A minibinder for a type I restriction enzyme R protein domain

The target is a Bacteroidota protein containing a type I restriction enzyme R protein N-terminal domain: MITLNLPQYPIKVTKRDGRTVVFDELRRKYVALTPEEWVRQHFVHYLVTHKHYPPGLVANEISLMLNGTAKRCDTVVYDRQARPRVIVEYKAPHIEITQKVFAQISRYNMVLRVDYLIVSNGLQHYCCRMDYETNSCKFLPDIPEYGEIL

The starting design is a 94-residue helical minibinder: MSEQAKEFLKIFGDELDPEELEVFEQLDKYGIFGKGITEDKKQKIIKEVKKEAIKSAKDEEEEINLLIYMQFILFLFQIFQAMKNGYKYKYKNQ

Backbone model:
């Protein structure tokens, strides 16, 4: 797998019924290893270990309803009151992060109304802080510490 | 339709549902996507479009949906402008 712009760690990868799988520490199960899943696992590890996000408040592959249709959000981070504060959208490392990538995460945010949107392909990371009073957003220079998102 | 609205639609037009496109066109009609628009005028237009949506909605569900579509469009347009104007944040783990 490709080297990311994220901390290396002893990620658990094995084969199961002829398929390559990776261990998801948050869901405590193996999932199919894809380039996007490689990014997700590294990014979540980075949030927990370097940005001090509590693992019990980070959730992968969350189902939500949008206009009567079930959708899956890649990662949602909650505050201590179980309110969603961050959503993250992942892309495979070879996919360029363009303006269009933000359409998907913005659509999920129609339901969640979080304070921070993050998009990452594991090589480049973007974080946008939402301001619902002015209907605007601002790109930040770094991924915020968990204490900053509260 | 303003120049910025046309450029936005070239990128995002196929991402919008018909109902969202209607909200976008109404916002454009009020001039919100015009070059050099002040924040005060932007907020006045948002307030006016909210009033129109409330008046035209058939029920509470439609009213809520129209306001959600408006907010979605406005945030997406803000992202479009920020990235168009050369903002590229790249975090490095070093």
């Amino acid at each position: 797998m490709i080297t990311l712009n994220l901390p290396q760690y002893p990620i658990k990868v094995t084969k199961r019924d002829g398929r390559t799988v990776v261990f998801d520490e948050l869901r405590r199960k193996y999932v199919a290893l894809t380039p996007e899943e490689w990014v997700r696992q590294h990014f979540v590890h980075y949030l927990v270990t370097h940005k001090h996000y509590p693992p019990g408040l980070v959730a992968n592959e969350i189902s939500l309803m949008l206009n009567g249709t079930a959708k899956r959000c890649d990662t949602v981070v909650y505050d201590r009151q179980a309110r969603p504060r961050v959503i993250v959208e992942y892309k495979a490392p070879h996919i360029e992060i363009t303006q269009k990538v933000f359409a998907q995460i913005s659509r999920y945010n129609m339901v969640l109304r979080v304070d921070y949107l993050i998009v990452s392909n594991g090589l480049q990371h973007y974080c946008c802080r939402m301001d619902y009073e002015t209907n605007s957003c601002k790109f930040l220079p770094d991924i915020p510490e968990y204490g900053e998102i509260l | 339709m303003s120049e910025q609205a046309k450029e936005f639609l070239k990128i995002f037009g196929d991402e919008l549902d018909p109902e969202e496109l209607e909200v976008f066109e109404q916002l454009d009609k009020y001039g919100i996507f015009g070059k050099g628009i002040t924040e005060d005028k932007k907020q006045k237009i948002i307030k006016e479009v909210k009033k129109e949506a409330i008046k035209s909605a058939k029920d509470e569900e439609e009213e809520i949906n129209l306001l959600i579509y408006m907010q979605f469009i406005l945030f997406l347009f803000q992202i479009f402008q920020a990235m168009k104007n050369g903002y590229k944040y790249k975090y490095k783990n070093q």

The binder's fourth helix lies across a largely hydrophobic site, between the target helix bearing Phe102, Ala103 and Met110 and the strands bearing Met130, Cys137 and Phe139. Acidic residues early in the binder meet target Lys100 and Arg107, while its C-terminal tail runs past target His125 to Asn5. All structures and changes in binding described here come from computation, not experiment. Each design is made from the best so far, called the reference, and compared with it. Substitutions are always in the binder.

The first design, Phe75→Leu, leaves predicted affinity about the same. In the fourth helix, the phenylalanine rests against target Met130, Tyr132, Asn135 and Ser136. Leucine keeps Met130 and trades the others for target Ser106, Leu117 and Cys137, so a smaller hydrophobic side chain seems able to find comparable packing. The starting design remains the reference.

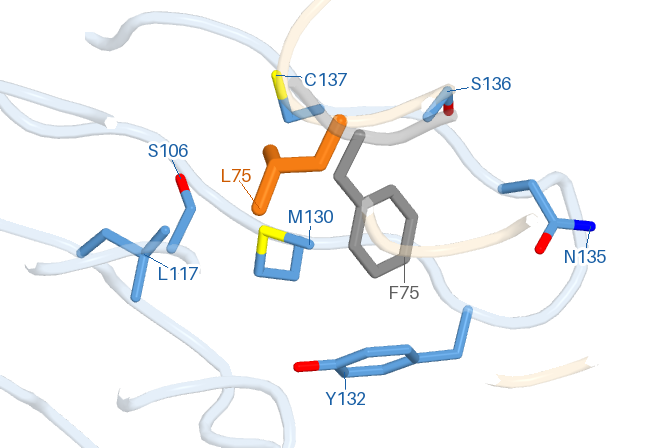
Phe75→Leu near target Ser106, Met130 and Tyr132, with the old side chain gray, the new one orange and target residues blue. Each close-up shows one of several predicted models, with close polar atoms joined by dashes; only those that persist from model to model count as bonds in the text.

Asp17→Gln also makes little difference to predicted binding. The aspartate, in the loop after the first helix, forms a salt bridge with target Arg107, which the neutral glutamine only grazes. The bridge may be dispensable because binder Glu20 pairs with the same arginine.

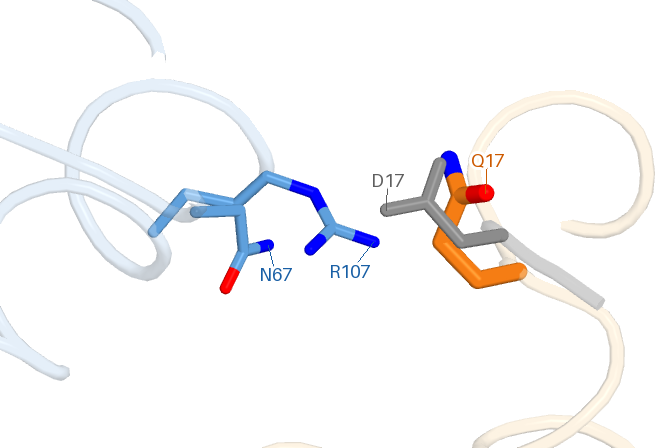
Asp17→Gln with target Asn67 and Arg107.

With Phe72→Val, predicted affinity decreases sharply. This fourth-helix ring spans target Ser106, Arg107 and Met110, whereas valine reaches only Met110. Binder Tyr69 also loses that methionine, and binder Asp17 and Gln71 lose their polar links to target Arg107 and Arg113. A short, branched side chain probably covers too little of the target helix to keep these neighbors seated.

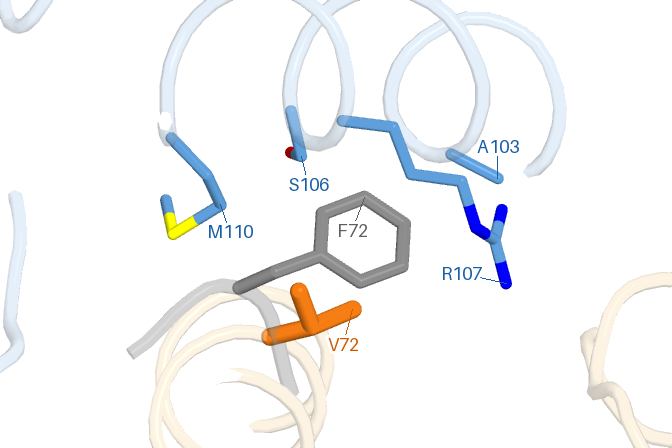
Phe72→Val with target Ala103, Ser106, Arg107 and Met110.

The Gln43→Thr design is expected to bind about as well as the reference. Glutamine reaches from the third helix to form a hydrogen bond with the backbone of target Thr134. Threonine makes no lasting contact, which suggests that this bond contributes little.

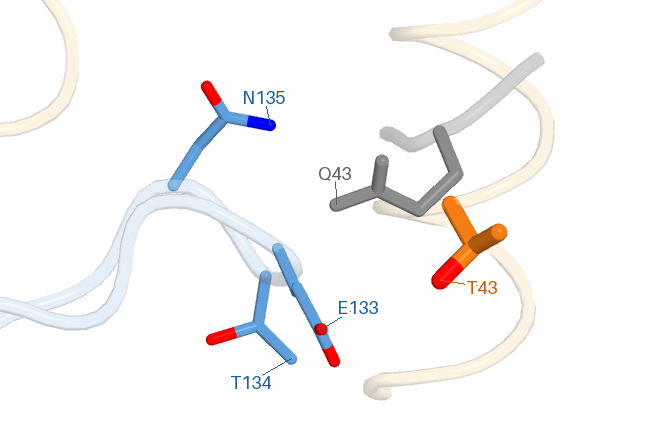
Gln43→Thr with target Glu133, Thr134 and Asn135.

Gln43→Tyr + Tyr69→Gln is expected to be a weaker binder. Position 43 exchanges its hydrogen bond for a glancing contact with target Glu133, position 69 in the fourth helix gives up most of its contact with target Met110, and binder Asp17 loses its salt bridge. Both polar links were lost earlier without cost, so I suspect the thinner cover over Met110, although neither substitution is tested alone.

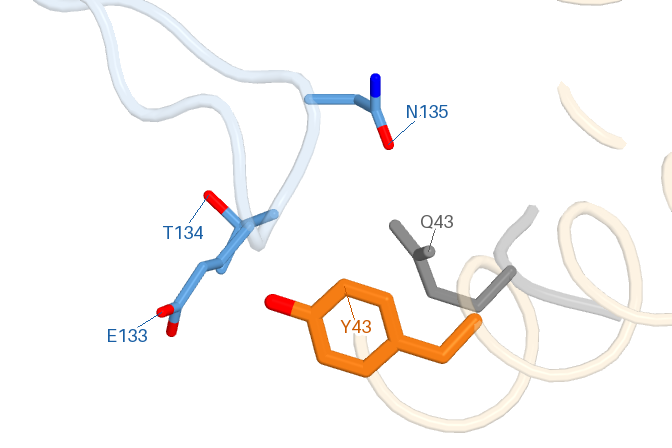
Gln43→Tyr with target Glu133, Thr134 and Asn135.

For Gln43→Thr + Tyr91→Ser, predicted affinity is essentially unchanged. The bond to target Thr134 disappears again. In the tail, Tyr91 lies against target Tyr46 and His125 and makes a backbone hydrogen bond to target Asn5, while serine merely brushes Asn5. The ring appears less important than its contacts would suggest.

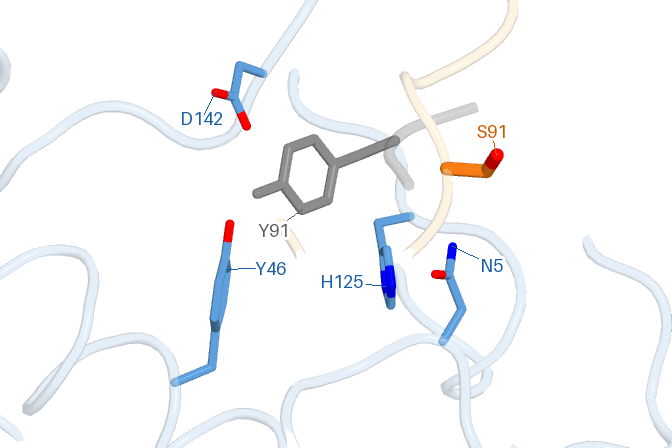
Tyr91→Ser with target Asn5, Tyr46, His125 and Asp142.

Ile11→Val has no appreciable effect on predicted affinity. Either side chain reaches target Gln99 from the first helix, so the extra carbon of isoleucine seems unnecessary.

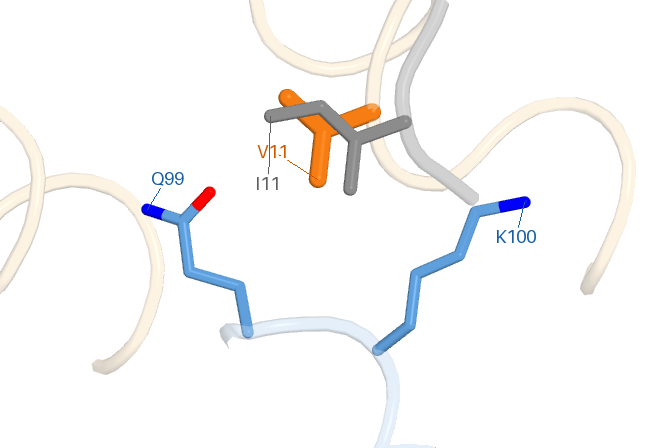
Ile11→Val with target Gln99 and Lys100.

Predicted affinity decreases with Lys88→Trp. This tail lysine only skims target Tyr126, and tryptophan does no more against target Gln124 and His125. Farther away, binder Ile68 and Tyr69 come off target Met110, and binder Asp17 loses its salt bridge. The bulky ring may shift the whole binder without finding useful packing of its own.

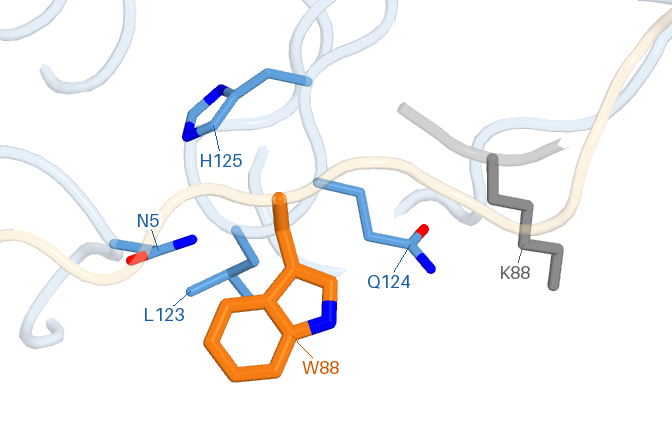
Lys88→Trp near target Leu123, Gln124 and His125, with the old binder overlaid on the new pose.

Phe72→Gln lowers predicted affinity. Glutamine retains target Met110 and forms a hydrogen bond with Ser106, but lacks the ring's contact with Arg107. Nearby, binder Phe75 moves from target Tyr132, Asn135 and Ser136 toward Phe102, Ser106 and Leu117. The penalty is smaller than with valine, yet both results suggest that position 72 needs a broad nonpolar surface.

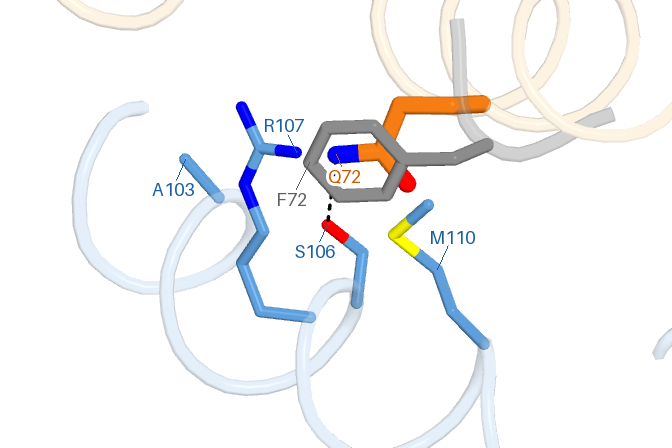
Phe72→Gln with target Ala103, Ser106, Arg107 and Met110.

With Phe80→Leu + Gln94→Tyr, predicted affinity increases. In the fourth helix, position 80 swaps a backbone hydrogen bond to target Gln99 for packing against that residue, which binder Ile11 no longer touches. At the C-terminus, glutamine had no settled partner, but tyrosine lies against target Leu6 and Pro7, a nonpolar surface well suited to a ring. This design alone cannot apportion the gain. It replaces the starting design as the reference, carrying both substitutions forward.

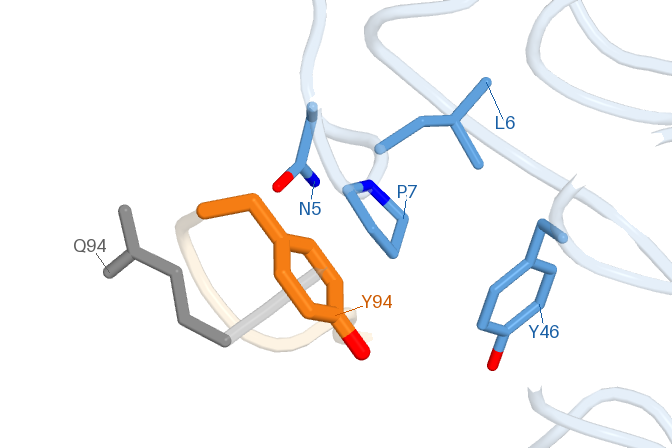
Gln94→Tyr near target Asn5, Leu6, Pro7 and Tyr46, with the old binder overlaid on the new pose.

Asp14→Glu + Met83→Glu gives a design expected to bind more weakly. In the first helix, Asp14 pairs with target Lys100. In the fourth, Met83 nestles among target Thr98, Gln99, Phe102, Tyr126 and Phe139. Neither glutamate holds a contact, and binder Phe75 shifts toward the target helix. A carboxylate is a poor match for the methionine's aromatic surroundings, but the lost salt bridge could also contribute.

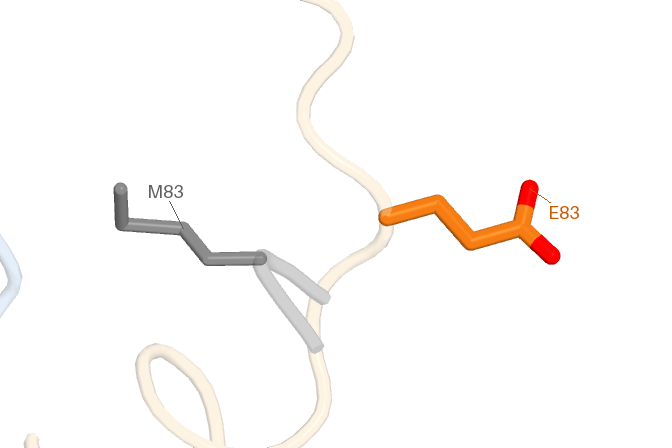
Met83→Glu, with the old binder overlaid on the new pose and no target residue near enough to draw.

Met70→Gln decreases predicted affinity as well. Neither residue engages the target from this fourth-helix position. Binder Gln78 loses a hydrogen bond to the backbone of target Cys137, and binder Ile79 gains contact with target Gln99, but these changes do not clearly explain the result. Perhaps the methionine supports the binder's own fold.

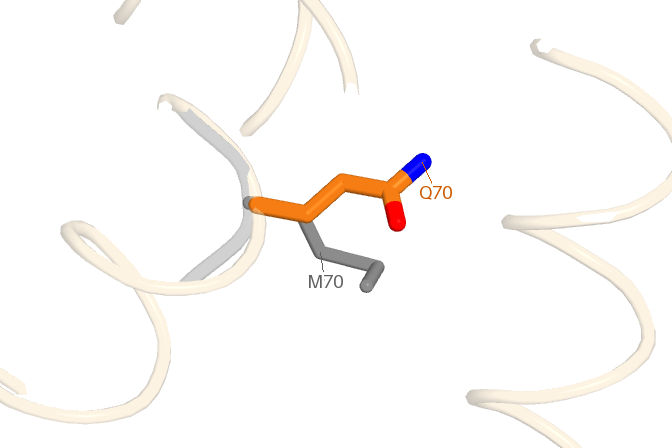
Met70→Gln, with no target residue near enough to draw.

Leu80→Phe, which restores the original residue, is expected to make a stronger binder. The backbone hydrogen bond to target Gln99 returns in place of leucine's packing. Binder Ile11 gains contact with target Gln99 and Lys100, and binder Phe12 with Lys100, though binder Leu76 leaves target Ala103. The ring may help position the first helix. This becomes the reference, and because it differs from the start only by Gln94→Tyr, the earlier gain can now be assigned to the tyrosine.

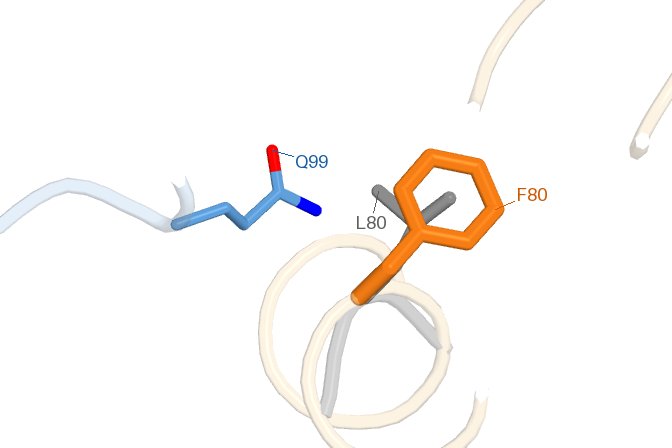
Leu80→Phe with target Gln99.

Lys42→Arg raises predicted affinity. From the third helix, lysine makes only marginal contact with target Thr134, Asn135 and Ser136, whereas arginine forms hydrogen bonds to the backbone of Thr134 and Asn135. Its broad guanidinium group is probably better at bridging neighboring carbonyls. Although binder Asn93 loses its backbone hydrogen bond to target Asn5, the design becomes the reference, with Arg42 joining Tyr94.

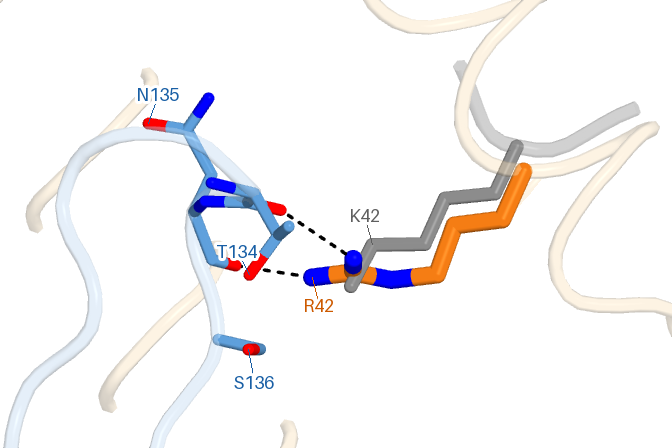
Lys42→Arg with target Thr134, Asn135 and Ser136.

Predicted affinity holds steady with Glu3→Lys. Neither side chain, near the start of the first helix, has a persistent partner on the target, which probably explains why reversing the charge matters so little. The substitution is not kept.

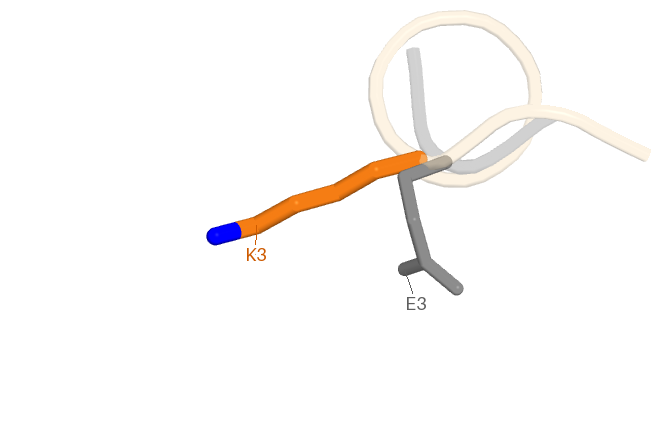
Glu3→Lys, with no target residue near enough to draw.

The Phe75→Asp design is expected to be a weaker binder. In the reference, the ring contacts target Met130, Asp131, Tyr132, Asn135, Ser136 and Cys137. Aspartate keeps only Met130, and binder Gln71 loses its hydrogen bond to target Arg113. Since leucine was tolerated here, the likely problem is a short, charged group in a place that needs hydrophobic bulk.

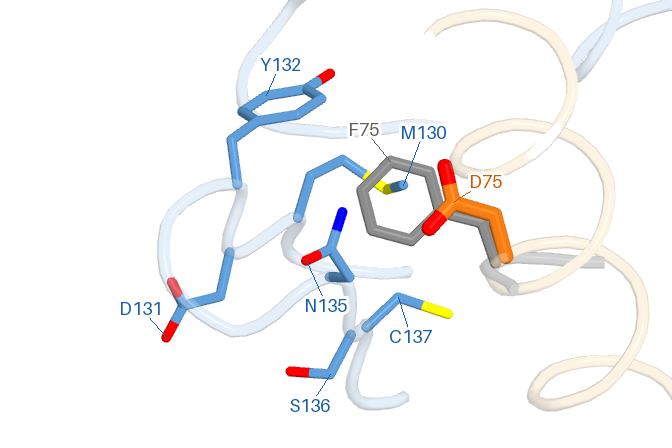
Phe75→Asp with target Met130, Asp131, Tyr132 and Cys137.

Asp17→Thr leaves predicted affinity about where it was. In this reference, the loop aspartate is already only loosely in touch with target Asn67 and Arg107, and threonine keeps a similarly faint contact with the arginine. As with glutamine, losing the charge appears harmless, and the reference stands.

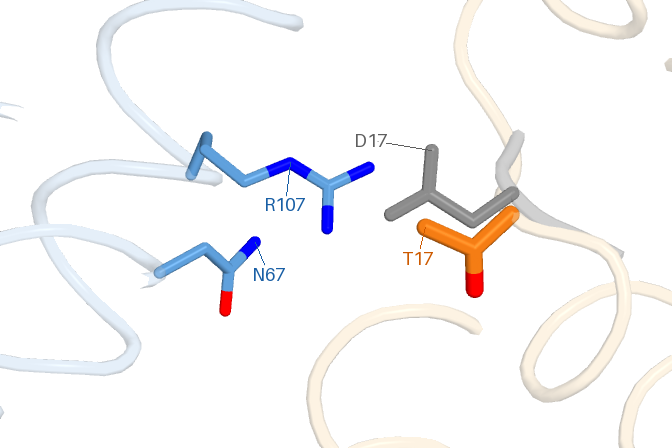
Asp17→Thr with target Asn67 and Arg107.

The best design overall carries Lys42→Arg + Gln94→Tyr and is predicted to bind far more strongly than the start, with a confidently modelled interface: MSEQAKEFLKIFGDELDPEELEVFEQLDKYGIFGKGITEDKRQKIIKEVKKEAIKSAKDEEEEINLLIYMQFILFLFQIFQAMKNGYKYKYKNY

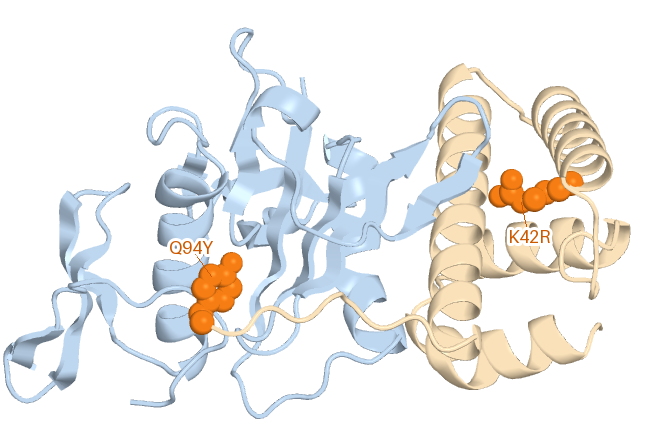
The final complex, with the target pale blue, the binder pale orange and the side chains that differ from the start as orange spheres.

For this target, the predictions favor a binder built around the hydrophobic face of its fourth helix. Position 72 does best with phenylalanine over target Ser106, Arg107 and Met110, while position 75 accepts phenylalanine or leucine against target Met130. Phenylalanine is preferred to leucine at 80, and methionine to glutamine at 70, even without direct target contact. Binder Tyr69 over target Met110, Met83 beside target Phe102 and Phe139, and Asp14 opposite target Lys100 also look worth keeping, though that evidence comes from paired substitutions.

Around this core, the predictions reward an arginine at binder position 42 that reaches the backbone of target Thr134 and Asn135, and a tyrosine at 94 that covers target Leu6 and Pro7. Binder positions 3, 11, 17 and 91 tolerate the changes tried, and 43 tolerates threonine. The predictions argue against tryptophan at 88, and above all against small or polar side chains at 72 and charge in the hydrophobic center of the interface.